The target is a DUF1033 domain-containing protein from Bacillales.

Target sequence: MYMYKIIYMKADYEPWWQFDGWEEYIVSTKQFDTEQQFQMALNHLLAQFRNKYEFEAHKNERFYAFWSEDECEFCEACDDDAQIYHGIIVLTPEAITR

Starting nanobody (VHH), numbered sequentially along the chain: QVQLQESGGGSVQAGGSLTLSCAASGYIDSIYRMGWFRQAPGKENEGVAAIDWANNHTTYADSVKGRFTISRDNAKDTVYLRMNSLKPEDTAIYYCASFSLGGRPGEIIEYWGQGTQVTVSS

This is the structural model for those sequences.
Amino acid sequence: MYMYKIIYMKADYEPWWQFDGWEEYIVSTKQFDTEQQFQMALNHLLAQFRNKYEFEAHKNERFYAFWSEDECEFCEACDDDAQIYHGIIVLTPEAITR
Amino acid sequence: QVQLQESGGGSVQAGGSLTLSCAASGYIDSIYRMGWFRQAPGKENEGVAAIDWANNHTTYADSVKGRFTISRDNAKDTVYLRMNSLKPEDTAIYYCASFSLGGRPGEIIEYWGQGTQVTVSS
């Protein structure tokens, strides 16, 4: 029933792909009753991640990906390391209605 | 700028196979990720498969794992999506997309093809 959510996920892809099964990579979900509470929480989280990670990419103020080149996990299928992304997904009344 | 051109779509019976191609041209040195999305009637666009431009790491939607394979031919700057064991629910417009960094700080630059129709009849 909450209209504002911030989802944090950790995967070997950016959150805007939204592949089937992406929900299994969710680390945490936070919900907010008001836009003000949501915006304060989002601003704080983004500031923390911008300080912690070397790189950021974002799409439509809805999807954010943060990473550092040295954070990788071995990918057996590619016999090499896969980049790990710290993803943030924002859900608001306008984003939910498309 | 990057231009993407899809090909290989069409109609097939359930259980059949198709291979989609996406030829990239222009300033392709800026691409870091490329892949396929699809959109069925009345549904939102969803990722199907992605490939990392540097090390060819691949990722797939759960619904296509084991049936679809994304690959890349570096000599041709072309990405392929081999689709086996096709089901009616795979019916959609398939879009090739590429992602580059180099816009405003943090903002990705996306390029999209015009789409190619895949229709799977039962």

All structures and binding outcomes here are model predictions, and experiments might show otherwise.

## Step 1: Gly35Tyr

Gly35Tyr in CDR1 scores below the starting design, which remains the incumbent. The glycine only grazes target Trp17, whereas tyrosine rests against it and hydrogen bonds to target Glu14 and Trp16. However, binder Gly47 loses its backbone hydrogen bond to Trp17, and binder Thr59 and Ile108 lose some packing. Making room for the ring probably disturbs the surrounding fit.

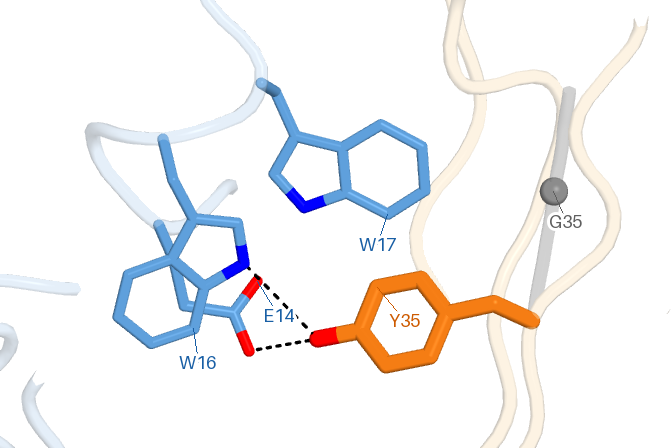
Gly35Tyr with target Glu14, Trp16 and Trp17; close-ups show the old side chain in gray, the new in orange and target residues in blue. Here and below, any dashes link polar atoms that lie close in one sampled model; the text counts only contacts that most of the models share.

## Step 2: Asp52Arg + His57Tyr

Asp52Arg + His57Tyr in CDR2 gives a better predicted binder and becomes the incumbent. Tyr57 does what the histidine did, hydrogen bonding to target Asp12 and lying against Asp12, Cys75, Cys78 and Ala82. Asp52 had no lasting contact, while Arg52 just reaches target Gln83 and Tyr85. Reversing the charge may suit this acidic surface, but neither substitution can be credited alone.

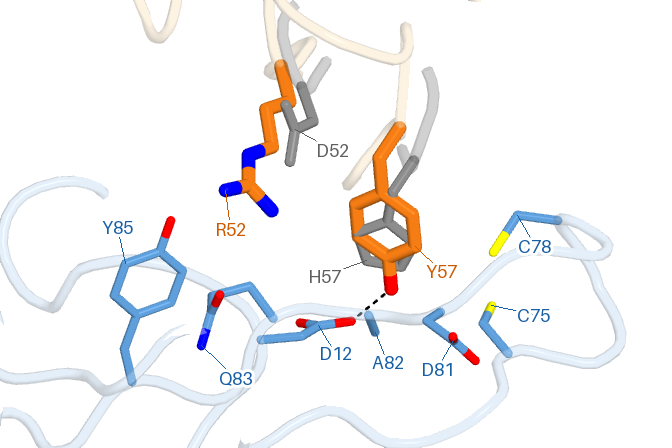
Asp52Arg + His57Tyr with target Asp12, Cys75, Cys78, Ala82, Gln83 and Tyr85.

## Step 3: Leu101Val

With Leu101Val in CDR3, the design scores below the incumbent. Leucine leans on target Ala57, and valine, a carbon shorter, apparently cannot reach. Binder Ile108 picks up Ala57 but gives up its packing on target His58.

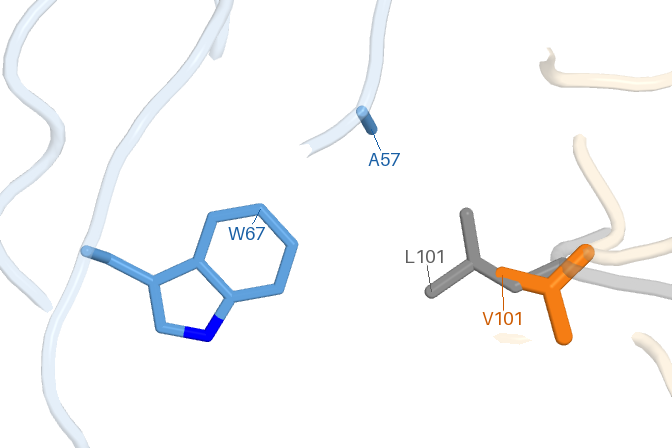
Leu101Val with target Ala57 and Trp67.

## Step 4: Gly35Pro

Gly35Pro scores far below the incumbent. The glycine sat lightly against target Trp17, but the proline variant cannot be placed reliably on the target, so there are no new contacts to read. Proline restricts the backbone and removes an amide hydrogen, which could distort this strand.

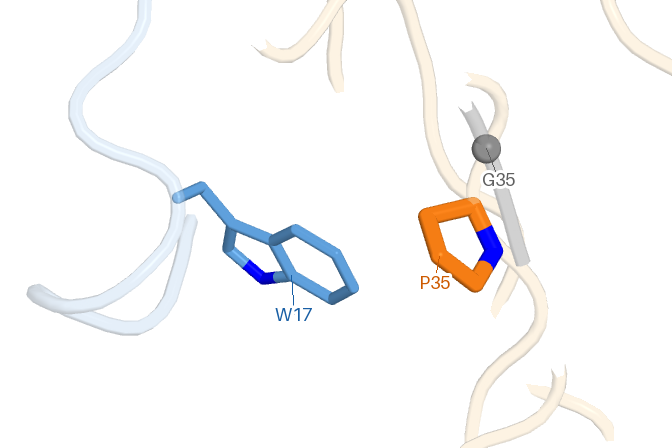
Gly35Pro with target Trp17.

## Step 5: Tyr57Asn

Tyr57Asn makes a poorer predicted binder. The hydrogen bond to target Asp12 and the packing against Cys75 and Cys78 disappear, leaving asparagine brushing target Asp81, Ala82 and Gln83. Binder Asp62 and Ser63 also lose contacts with target Asp20. A small amide seems unable to cover the patch that either aromatic ring spans.

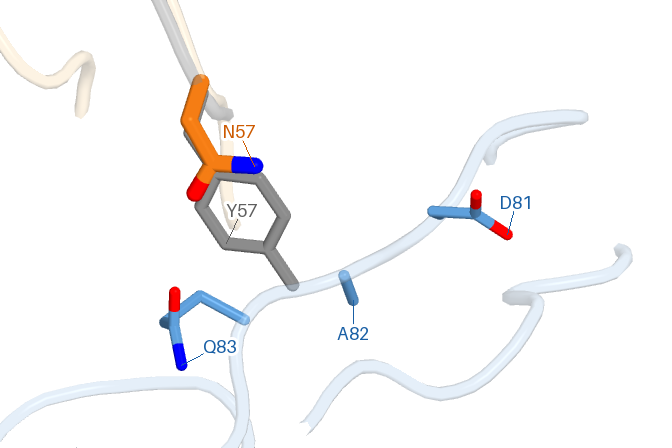
Tyr57Asn with target Asp81, Ala82 and Gln83, the old binder overlaid on the new pose.

## Step 6: Asn55Leu

Asn55Leu, also in CDR2, scores below the incumbent. Asparagine sits at the fringe of target Asp80 and Asp81, while leucine finds no stable partner. Nearby, binder Tyr57 lets go of target Asp12 and Cys75. A hydrophobic side chain probably suits this acidic edge poorly and shifts the loop.

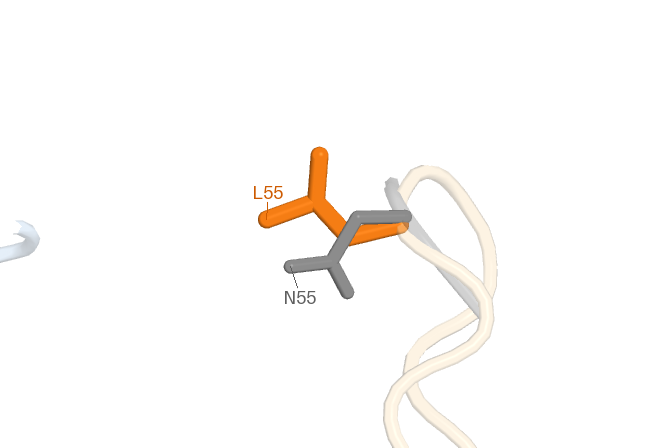
Asn55Leu, with the old binder overlaid on the new pose and no target residue near enough to draw.

## Step 7: Tyr57His + Ile108Asp

Tyr57His + Ile108Asp yields a much poorer predicted binder. Neither new residue holds a contact. Lost are Tyr57's whole patch, CDR3 Ile108's packing against target Trp16, His58 and Lys59, and its backbone hydrogen bond with His58. Histidine made good contacts in the starting design, so a charge in isoleucine's hydrophobic site is the likelier culprit, though the pair does not isolate it.

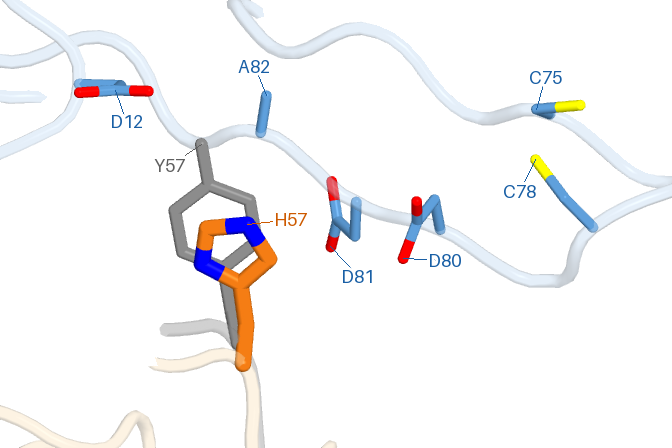
The Tyr57His substitution with target Asp12, Cys75, Cys78 and Ala82.

## Step 8: Gly35Leu

Gly35Leu lands far below the incumbent. In place of glycine's light touch on target Trp17, the model finds no dependable binding arrangement. A branched side chain may crowd the space that the tryptophan occupies.

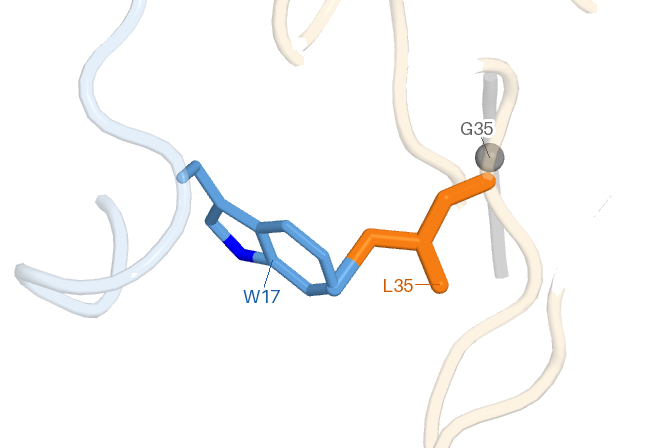
Gly35Leu with target Trp17.

## Step 9: Gly35Met

Gly35Met is a much poorer predicted binder, again without a trustworthy pose. Even a flexible side chain fails here, suggesting that glycine's value is the room it leaves beside target Trp17. Size is not the whole story, since the larger tyrosine cost less on the starting design, perhaps because it made compensating hydrogen bonds.

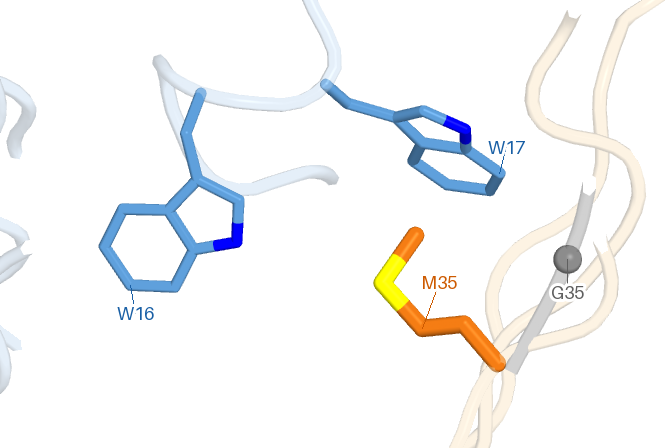
Gly35Met with target Trp16 and Trp17.

## Step 10: Thr59Pro + Glu107Leu

Thr59Pro + Glu107Leu scores about level with the incumbent and is not carried forward. In CDR2, proline sits against target Tyr13 and Phe19 as threonine did. In CDR3, leucine takes over glutamate's packing on target His58. These contacts seem not to need the original polar groups. New hydrogen bonds from binder Asn55 and Asn56 to the target's Asp80 region bring no net gain.

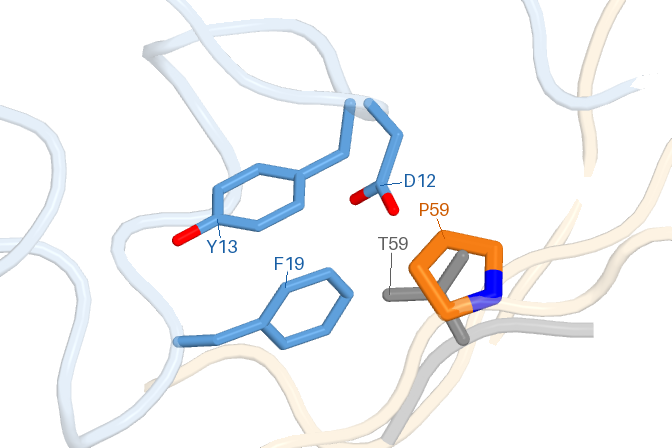
The Thr59Pro substitution with target Asp12, Tyr13 and Phe19.

## Step 11: Phe99Asn

Phe99Asn in CDR3 drops the design far below the incumbent. Phenylalanine lies against target Trp16 and Trp17, and with asparagine no convincing complex emerges. A small polar group is probably a poor stand-in for a ring packed against tryptophans.

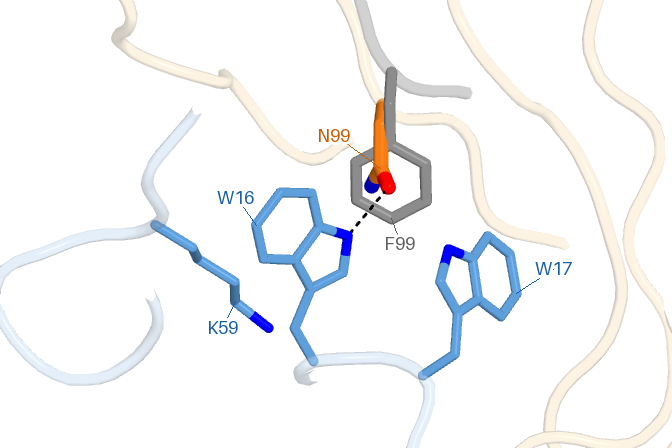
Phe99Asn with target Trp16, Trp17 and Lys59.

## Step 12: Arg33Trp

Arg33Trp in CDR1 produces a much poorer predicted binder. Arginine forms a salt bridge with target Glu14 and lies along Trp17, whereas the tryptophan variant has no reliable placement. A rigid indole cannot supply the charge and may be too broad for the space.

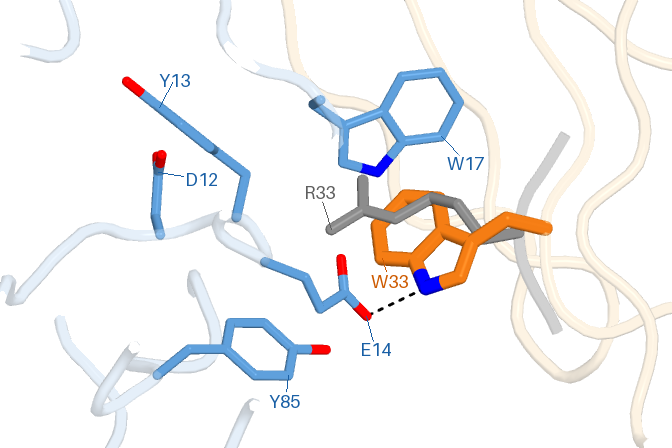
Arg33Trp with target Asp12, Tyr13, Glu14, Trp17 and Tyr85.

## Step 13: Tyr32Leu

Tyr32Leu in CDR1 scores above the incumbent and replaces it. Tyrosine's hydrogen bond to target Glu14 goes, and leucine only skims Glu14 and target Ala57. The gains appear elsewhere: binder Arg33 now packs against target Tyr13, and both Arg33 and Arg52 hydrogen bond to target Tyr85. The smaller side chain may let these arginines settle more favorably.

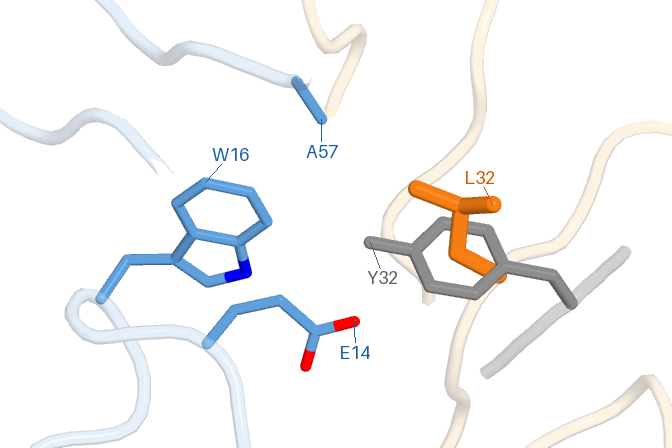
Tyr32Leu with target Glu14, Trp16 and Ala57.

## Step 14: Glu107Met + Glu110Tyr

Glu107Met + Glu110Tyr in CDR3 scores far below the incumbent. Methionine keeps only a faint contact with target His58, where glutamate was packed. Tyr110 still touches target Lys59 but cannot form Glu110's salt bridge. Since leucine was tolerated at 107 in step 10, the missing charge pair is a plausible cause, although methionine may contribute.

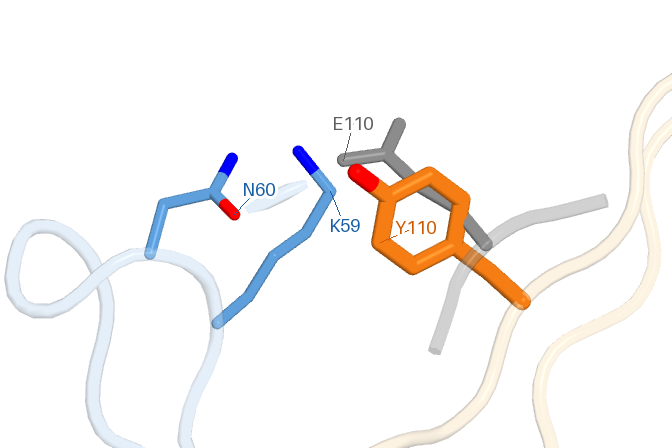
The Glu110Tyr substitution with target Lys59 and Asn60.

## Step 15: Phe99Trp + Ile108Met

Phe99Trp + Ile108Met is a much poorer predicted binder. Trp99 retains target Trp16 and Trp17 but loses the contact that Phe99 has by now made with target Lys59. Met108 keeps Trp16 and Lys59 but loses target Ala57 and His58, including the backbone hydrogen bond. Both residues stay hydrophobic, so shape probably matters here, though either could be responsible.

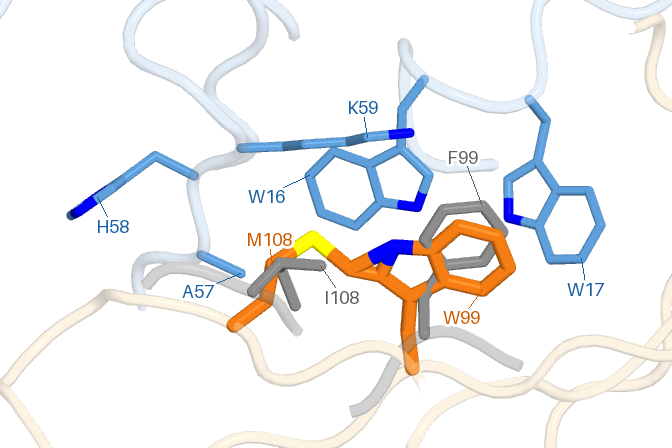
Phe99Trp + Ile108Met with target Trp16, Trp17, Ala57, His58 and Lys59.

## Step 16: Arg33Ser

Arg33Ser falls far below the incumbent. Serine hardly reaches target Trp17, and arginine's salt bridge to Glu14, hydrogen bond to Tyr85 and packing on Tyr13 all vanish. Binder Arg52 takes over target Glu14 and Tyr13 but abandons Gln83 and Tyr85. In this design, one arginine apparently cannot do the work of both.

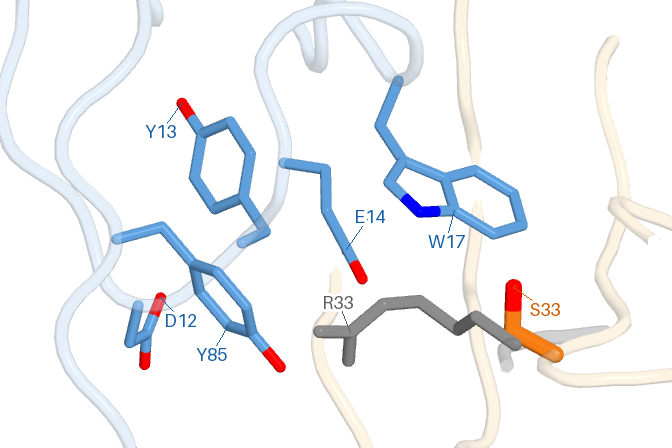
Arg33Ser with target Asp12, Tyr13, Glu14, Trp17 and Tyr85.

## Step 17: Pro105Arg

Pro105Arg in CDR3 gives a better predicted binder and takes over as the incumbent. Proline merely grazed target His58. Arginine forms a salt bridge with target Glu56, packs against Glu56 and Arg50, and hydrogen bonds to the target backbone at Arg50 and Tyr53. Binder Arg104 also gains a salt bridge with target Glu54. Positive charge suits these glutamates, and removing proline may free the loop to approach them.

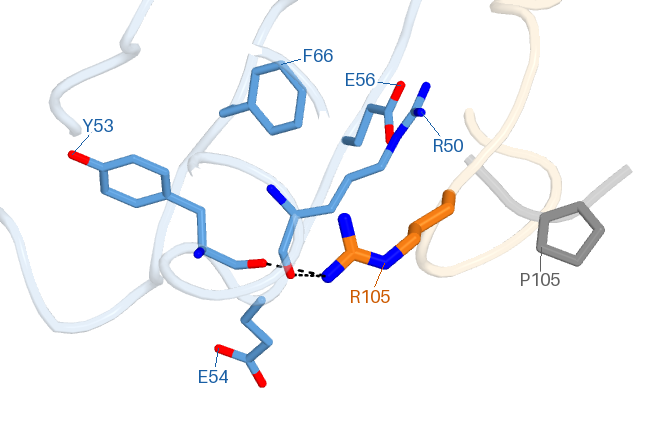
Pro105Arg with target Arg50, Tyr53, Glu54, Glu56 and Phe66, the old binder overlaid on the new pose.

## Step 18: Arg33Ser + Thr58Pro

Arg33Ser + Thr58Pro leaves the design roughly tied with the incumbent, which stays. Arginine's salt bridge to target Glu14 and its contacts with Asp12 and Tyr13 are lost, but this time serine hydrogen bonds to Glu14 and Trp17 and packs against Trp17. CDR2 position 58 has no lasting target contact as either residue, and binder Arg104 loses its hold on target Glu54 through Glu56. The contrast with step 16 could come from Pro58 or from Arg105, and the contacts do not settle which.

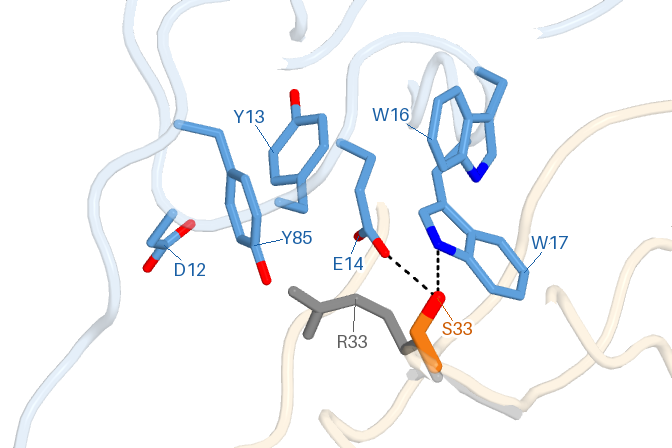
The Arg33Ser substitution with target Asp12, Tyr13, Glu14, Trp16, Trp17 and Tyr85.

## What this target wants

The best design is the incumbent from step 17, carrying Tyr32Leu + Asp52Arg + His57Tyr + Pro105Arg. It scores far above the start, and its interface is predicted with confidence.

Final sequence: QVQLQESGGGSVQAGGSLTLSCAASGYIDSILRMGWFRQAPGKENEGVAAIRWANNYTTYADSVKGRFTISRDNAKDTVYLRMNSLKPEDTAIYYCASFSLGGRRGEIIEYWGQGTQVTVSS

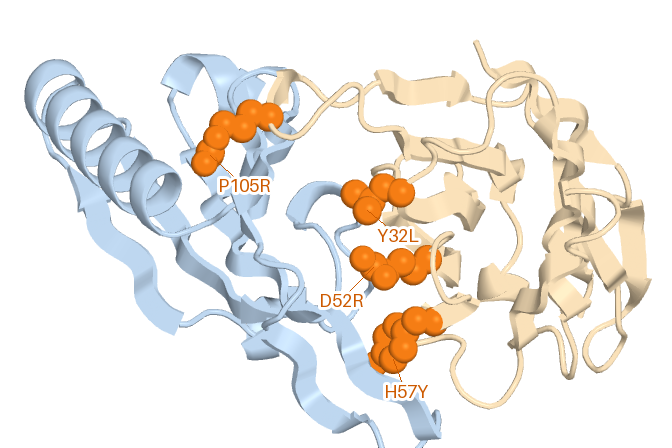
The final complex, with the target in pale blue, the binder in pale orange and side chains that differ from the start as orange spheres.

The predictions favor a closely fitted hydrophobic center around target Trp16 and Trp17. On the binder, that means Phe99 and Ile108, with Gly35 leaving room. Framework Phe37 and CDR2 Ala50 also contact Trp17, though neither was varied. Binder position 57 does best with an aromatic ring that can hydrogen bond to target Asp12 while covering Cys75 and Cys78. Leucine is preferred over tyrosine at 32 and over valine at 101.

Around that center, the predictions favor complementary charges: binder Arg33 facing target Glu14, Arg104 and Arg105 facing Glu54 and Glu56, and probably Glu110 facing Lys59. Binder Arg52 reaches target Gln83 and Tyr85, though its benefit was never isolated. CDR3 also pairs its backbone with target Glu56 and His58, and the His58 bond from position 108 is missing in both poor designs that replace Ile108.

The models disfavor every side chain tried at binder position 35, asparagine at 57 or 99, leucine at 55 and tryptophan at 33. Serine at 33 is tolerated in only one of its two settings, while positions 58, 59 and 107 look more permissive, on the evidence of paired substitutions. Added hydrogen bonds alone do not make a better predicted binder, so judge each substitution by what happens to its neighbors as well.